The endoribonuclease YbeY poses a mixed chemical problem: its surface sets greasy side chains among charged groups and histidines, and a binder must cover the former without stranding the latter away from water. All structures and binding effects here are computed, not measured, and may be mistaken.

Target sequence: MAALDIQISVEAEGWSSEENLAAFATKVLNAAVDFLKREEEQPFPKMPVELSLVFTDDENIREINAEWRDKDKATNVLSFPAFPLEPGGMPGPMLGDIVIARETVEREALELDKSFEDHLTHLLVHGFLHLFGYDHMDEEEAEEMESLETRILAVLGLSDPYAGQEPL

Starting minibinder, the first lead: SEAAERGVEYVRENLAELSNQDIYDIMMKTLEEELEEIESEEEREELEEEYWMAMLQLFRELRRYLRENRESPYYGRGKGGLKVRN

Predicted starting complex, target first:
């Protein structure tokens, strides 16, 4: 039985097919789950936990960001936990939602000299970890979350996205 | 189970007033009470699976209800995105 039940919504043009996005997301997030289970001893229930992924655009994510976070601007990814989960806690039947904006991912990938897929992979892992209560509100939290991101990405064959950056 | 079905019906009748946490609390309390009468591990696991699937269905129904009534289907406060640095 798979640990995640991933629900995909494509709400903008320019994304690959829903089938391709589902296969991509399944590969990335199953690797993250396996890593968290193995290396962080993250508990999971016996039944699948639902996750909603929304692949959208700058306009839509800006509206969501303005309405729910008082920031009238686009961003790369937003995460909406369904419950107040802390790192190491047992998830309920639903983790929450992750919303990703195509145009911002494209711009950032070019800026960082990364492929679109590599940058998207990092953002998806980032948004996923938020659903488990990881955050970056201070330096210690940020270092822990970034370390997890880097190690999960390494399992997926990607280089350290934070290489050469100063600690927060 | 009949208790699970009554819990589901109650939630469906009150979707406009219940949160995800309320639904979870209602269903888990009912499950805990039923489990007090059951010693078989197999029967306990089957009941736990029944309640899990019922809760998941109810969460999906609440999301659909909120969307149809022009309310945000997103849960709780959002978390910000990745800060991109050169």
């Amino acid at each position: 039985m798979a640990a995640l039940d991933i629900q995909i919504s494509v709400e903008a043009e320019g994304w690959s097919s829903e089938e391709n996005l589902a296969a991509f997301a399944t590969k990335v997030l199953n690797a993250a789950v396996d890593f968290l289970k193995r290396e962080e001893e993250q508990p999971f229930p016996k039944m699948p936990v639902e996750l909603s992924l929304v692949f959208t655009d700058d306009e839509n994510i800006r509206e969501i960001n303005a309405e729910w976070r008082d920031k009238d601007k686009a961003t790369n990814v937003l995460s909406f936990p369904a419950f107040p989960l802390e790192p190491g806690g047992m998830p309920g039947p639903m983790l929450g939602d992750i919303v990703i904006a195509r145009e911002t991912v494209e711009r950032e990938a070019l800026e960082l000299d990364k492929s679109f897929e590599d940058h998207l992979t990092h953002l998806l892992v980032h948004g996923f970890l938020h659903l488990f209560g990881y955050d970056h509100m201070d330096e210690e939290e940020a270092e822990e979350m970034e370390s997890l991101e880097t190690r999960i990405l390494a399992v997926l064959g990607l280089s350290d996205p934070y290489a050469g950056q100063e600690p927060l | 189970s009949e208790a699970a079905e009554r819990g589901v019906e109650y939630v469906r009748e009150n979707l406009a007033e219940l949160s995800n946490q309320d639904i979870y609390d209602i269903m888990m309390k009912t499950l805990e009470e039923e489990l007090e009468e059951i010693e078989s591990e197999e029967e306990r696991e089957e009941l736990e699976e029944e309640y899990w699937m019922a809760m998941l269905q109810l969460f999906r129904e609440l999301r659909r209800y909120l969307r149809e009534n022009r309310e945000s289907p997103y849960y709780g406060r959002g978390k910000g995105g990745l800060k991109v640095r050169n």

Q: Is it harmful or helpful to give the binder serine in place of Tyr75, glutamate in place of Arg85 and isoleucine in place of Asn86? In this tail loop, Arg85 rests against target Gln165, while the other two only graze YbeY.

A: Neither, by prediction, so the start remains the current lead. Ser75 hydrogen-bonds to target Pro81 and Asp97, but the binder shifts and its Lys79 loses contacts, perhaps cancelling any benefit.

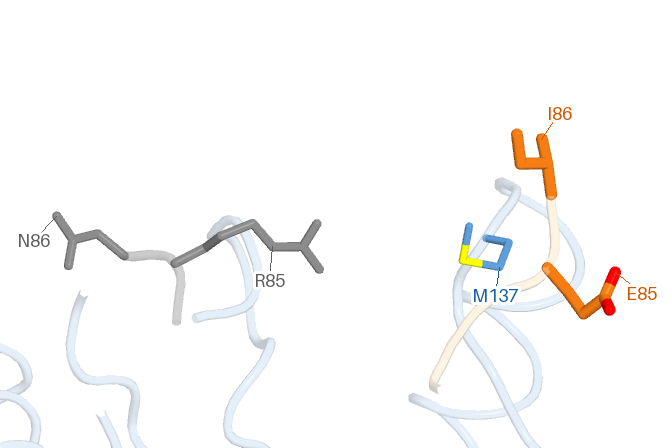
Glutamate at 85 and isoleucine at 86 with target Met137, showing old side chains in gray, new in orange and target residues in blue. The close-ups each come from a single predicted structure, whose polar contacts are dashed; some don't hold up in repeat predictions, and the text doesn't count them.

Q: What do glutamate in place of Trp52 and aspartate in place of Lys79 do to affinity? Trp52, on helix 3, covers target Pro45, Met47, Gly92 and Pro93. Lys79, in the tail, contacts target Ser79, Pro81 and His130 and pairs with Asp135.

A: They reduce predicted affinity and are dropped. No reliable bound arrangement emerges. Charge on a greasy patch, or an acid facing an acid, could be responsible.

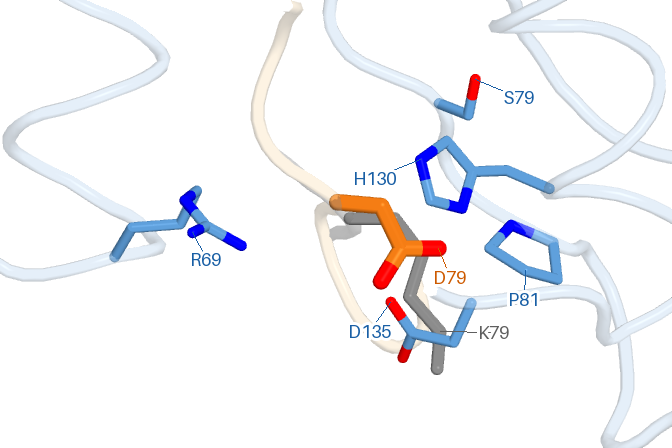
Aspartate in place of Lys79, with target Ser79, Pro81, His130 and Asp135.

Q: Gain, loss or neutral: leucine in place of Gln21 and tyrosine in place of Leu82? Gln21, on helix 2, meets target Phe83, while the tail's Leu82 nestles among target His122, Leu123, His126 and Tyr162.

A: Neutral in the model, and the lead stands. Leu21 makes only light contact and Tyr82 finds no lasting partner, suggesting that the old contacts are dispensable.

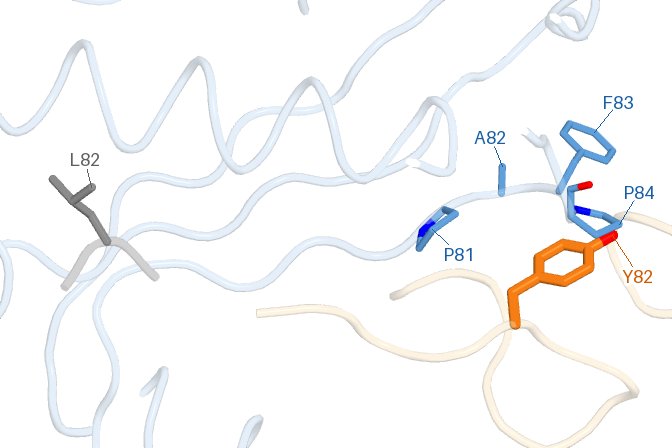
Tyrosine in place of Leu82, with target Pro81 through Pro84.

Q: Is arginine in place of Lys79, the partner of target Asp135, harmful or helpful?

A: Neither, as predicted here, so lysine stays. Arginine keeps the salt bridge and the backbone hydrogen bond to target Ser79, so either positive side chain seems to serve.

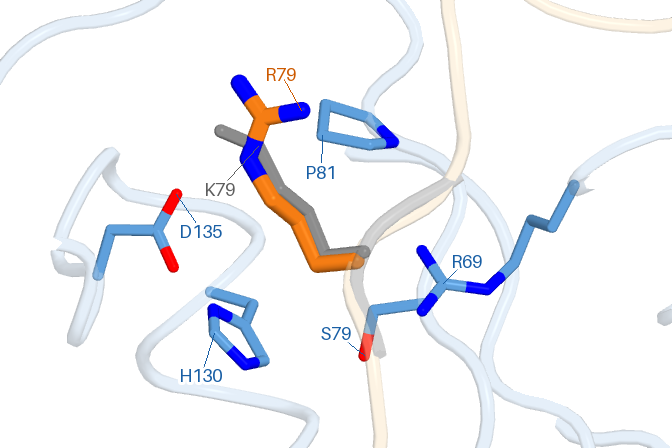
Arginine in place of Lys79, with target Ser79, His130 and Asp135.

Q: What happens to affinity with threonine in place of Glu49, tyrosine in place of Ser72 and aspartate in place of Gly81? Glu49, on helix 3, touches target Met47; the two loop residues hydrogen-bond to target Trp68 and Val77, respectively.

A: Computed affinity stays about level, and none is kept. Thr49 and Tyr72 retain the same neighbors, while Asp81 bonds to target Thr75 instead, plausibly an even trade.

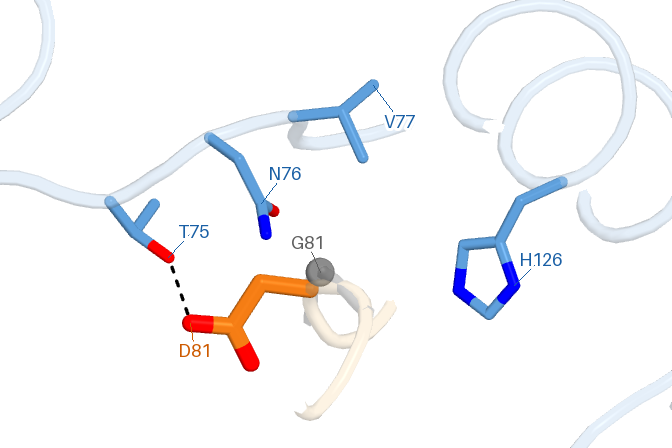
Aspartate in place of Gly81, with target Thr75, Asn76 and Val77.

Q: Gain, loss or neutral: isoleucine in place of Gly81, whose backbone pairs with that of target Val77?

A: A neutral prediction, leaving the lead unchanged. The binder shifts, and both that bond and the one from its Lys79 to target Ser79 disappear. The contacts do not explain why this costs so little.

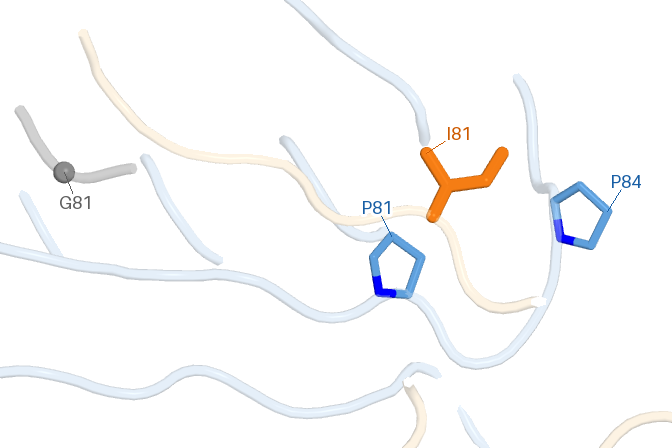
Isoleucine in place of Gly81, with target Pro81 and Pro84.

Q: Are leucine in place of Glu45 and lysine in place of Arg63 harmful or helpful? These helix 3 residues form salt bridges with target Lys46 and Asp97, respectively.

A: Helpful, the prediction says, and this design becomes the current lead. Lys63 keeps its bridge, while Leu45 merely brushes target Lys46. The contacts offer no clear reason, and this design alone cannot separate the swaps.

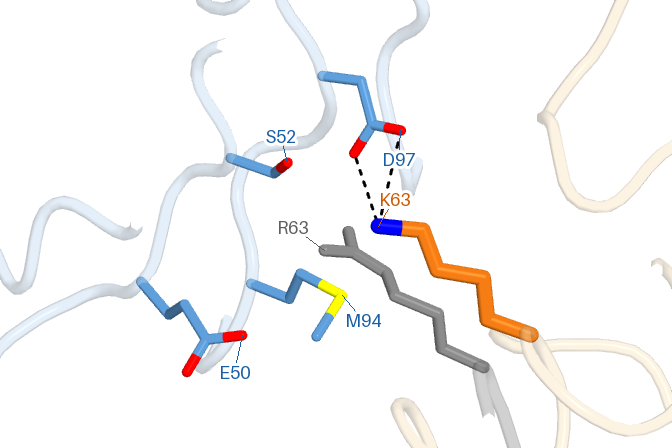
Lysine in place of Arg63, with target Glu50, Met94 and Asp97.

Q: What do isoleucine in place of both Leu45 and Leu82, and arginine in place of Asn86, do to affinity? Of these, only Leu82 is well engaged, around target Leu123.

A: They leave modelled affinity much the same and are set aside. Ile82 keeps most of leucine's neighbors but loses target Tyr162, while Arg86 reaches target Leu112, possibly compensating.

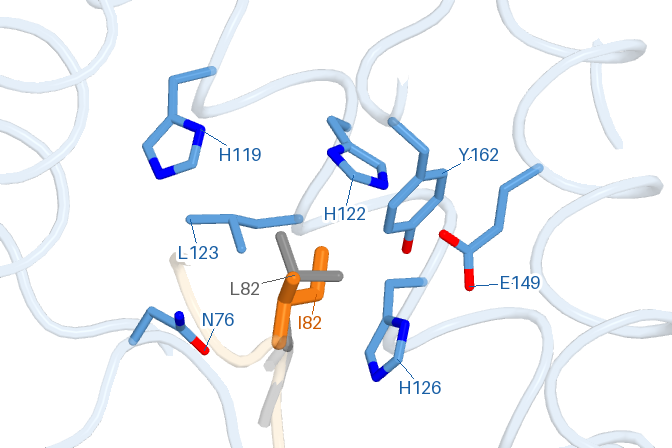
Isoleucine in place of Leu82, with target His122, Leu123, His126 and Tyr162.

Q: Gain, loss or neutral: leucine in place of Phe59, which lies on helix 3 against target Phe83, Pro93 and Met94?

A: A predicted gain, giving a new lead. Leu59 meets the same residues, so a smaller, nonaromatic side chain may fit this hydrophobic patch more comfortably. Binder Arg85 also picks up a hydrogen bond to the backbone of target Glu166.

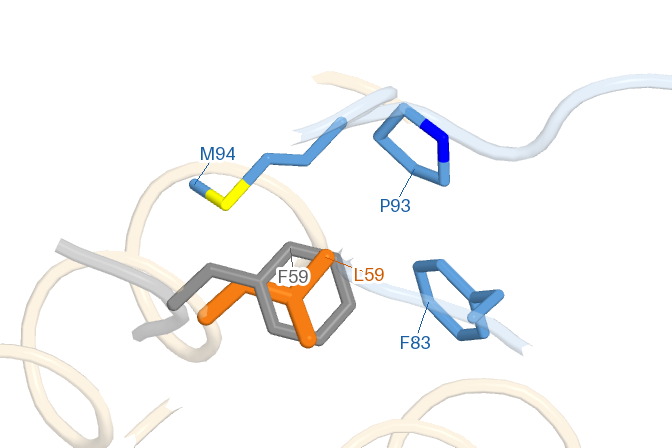
Leucine in place of Phe59, with target Phe83, Pro93 and Met94.

Q: Are valine in place of Asn20, glutamate in place of Leu45 and serine in place of Tyr74 harmful or helpful? Asn20, on helix 2, contacts target Ala82 and Phe83; Leu45 skims target Lys46; the loop's Tyr74 leans on target Phe80 and hydrogen-bonds to Asp97.

A: Harmful, by prediction, so the lead holds. Glu45 pairs with target Lys46, but Val20 loses a hydrogen bond and Ser74 has no stable contact. Losing the ring is a plausible cause, though not an isolated one.

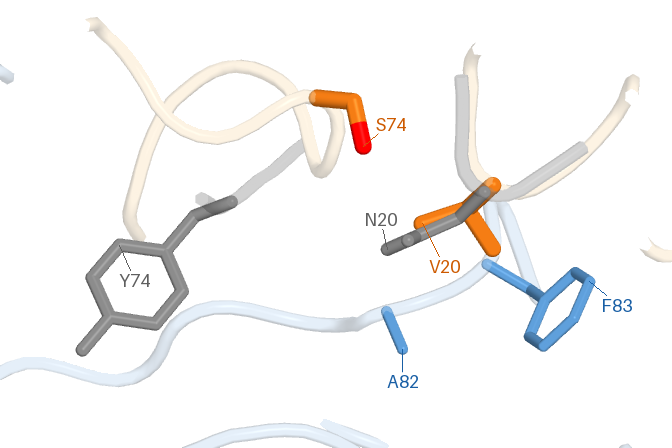
Serine at 74 and valine at 20, with target Ala82 and Phe83.

Q: What does glutamate in place of Leu45, beside target Lys46, do to affinity on its own?

A: It leaves predicted affinity about the same, so leucine stays. Here Glu45 hardly reaches that lysine. This indifference suggests that Lys63 drives the earlier gain, and the swaps at 20 or 74 the preceding loss.

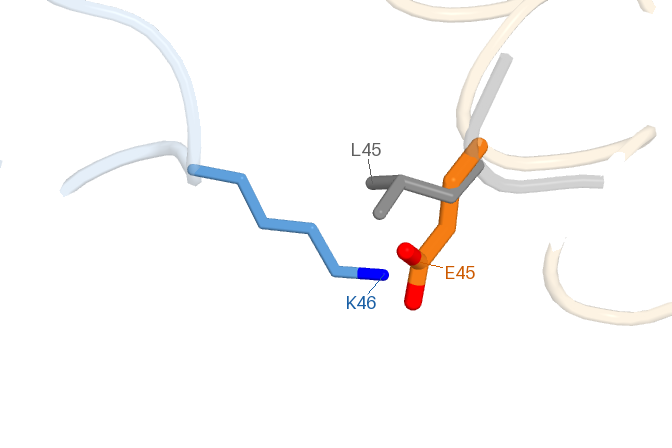
Glutamate in place of Leu45, with target Lys46.

Q: Gain, loss or neutral: proline in place of Leu59 and aspartate in place of Lys79? The former sits on the patch around target Pro93, and the latter pairs with target Asp135.

A: A large predicted loss, and neither is kept. The binder cannot be placed with confidence. Proline probably disrupts helix 3, and aspartate may repel target Asp135. Both designs with Asp79 fare poorly, but each carries another suspect swap.

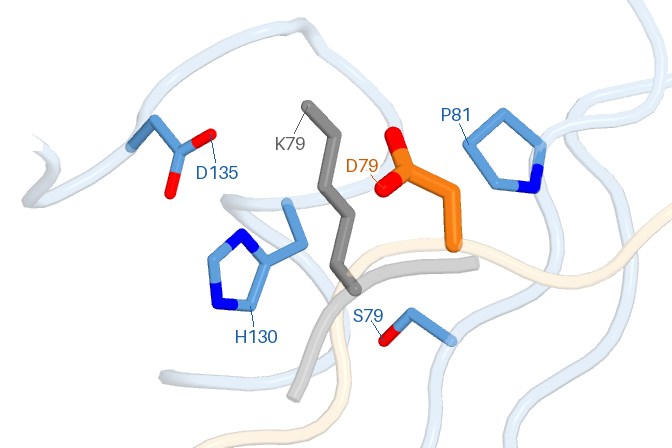
Aspartate in place of Lys79, with target Ser79, Pro81, His130 and Asp135.

Q: Are valine in place of Met53, alanine in place of Tyr75 and tyrosine in place of Arg85 harmful or helpful? Met53, on helix 3, grazes target Met47. Tyr75 now contacts target Pro81, Phe83 and Pro84, and Arg85 engages target Glu146, Gln165, Glu166 and Leu168.

A: Helpful in the model, and all three enter the current lead. The tail rearranges: Ala75 meets target Trp68, and Tyr85 takes over the site of binder Lys79, bonding backbone to backbone with target Ser79 and lying against Pro81, His130 and Asp135. Val53 stays peripheral. The reseated tail may explain the gain, but no single swap can be credited.

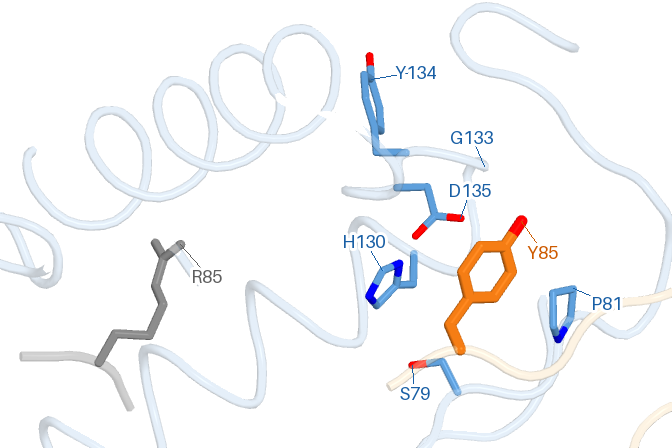
Tyrosine in place of Arg85, with target Ser79, Pro81, His130 and Asp135.

Q: What does aspartate in place of Glu49, which rests on target Met47, do to affinity?

A: Little change is expected, and glutamate stays. The shorter acid forms a salt bridge with target Lys46, while binder Trp52 loses its hydrogen bond to target Pro48, changes that may offset each other.

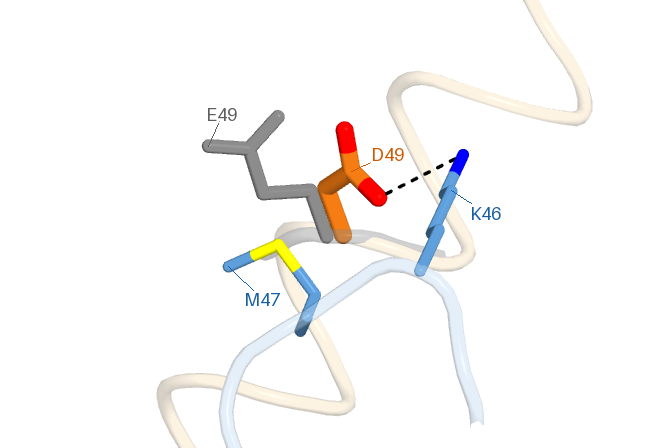
Aspartate in place of Glu49, with target Lys46 and Met47.

Q: Gain, loss or neutral: histidine in place of Trp52, and alanine in place of both Lys63 and Tyr74? Trp52 covers the patch around target Met47, Lys63 pairs with target Asp97, and Tyr74 touches target Ile64, Trp68, Phe80, Asp97 and Val99.

A: A computed loss, so the lead is retained. His52 keeps the hydrogen bond to target Pro48 but covers less surface, Ala63 forms no bridge, and Ala74 scarcely reaches the target. Lost packing and lost charge pairing could both contribute.

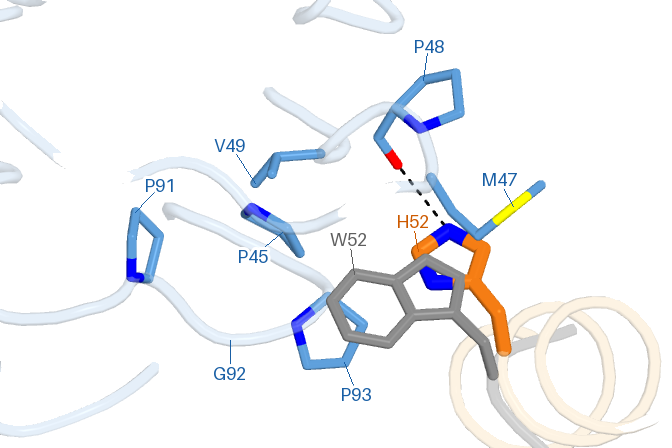
Histidine in place of Trp52, with target Pro45, Met47, Pro48 and Pro93.

The best design carries Leu45, Val53, Leu59, Lys63, Ala75 and Tyr85, and is predicted to bind far better than the start.

Its sequence: SEAAERGVEYVRENLAELSNQDIYDIMMKTLEEELEEIESEEERLELEEEYWVAMLQLLRELKRYLRENRESPYAGRGKGGLKVYN

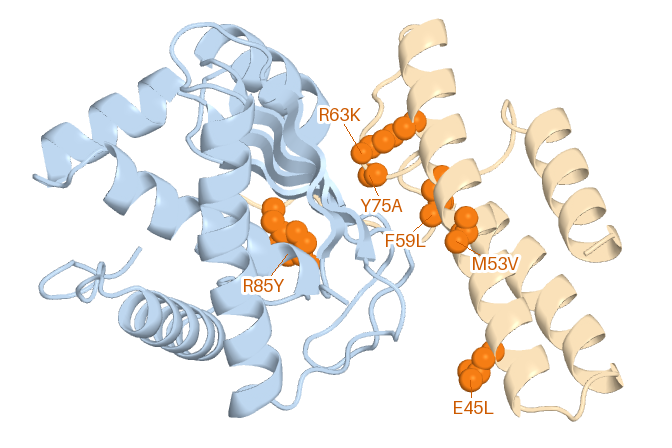
The whole final complex, with the target pale blue, the binder pale orange and side chains that differ from the start as orange spheres.

The predictions favor a helix that lays hydrophobic side chains across target Met47, Phe83, Pro93 and Met94: tryptophan at binder position 52 and leucine at 59, the one improvement made by a lone swap. Beside them, they favor positive charges, with Arg60 facing target Asp5 and Glu50, and Lys63 facing target Asp97. Binder Asn20 and Tyr24 add cover over target Phe83.

In the tail, the favored design sets an aromatic ring at 74 against target Trp68 and Phe80, and another at 85 against target Pro81 and His130, supported by backbone hydrogen bonds. Binder positions 45 and 49 appear tolerant. The predictions argue against proline within helix 3, aspartate facing target Asp135, and shrinking the rings at 52 and 74, though each warning comes from combined swaps.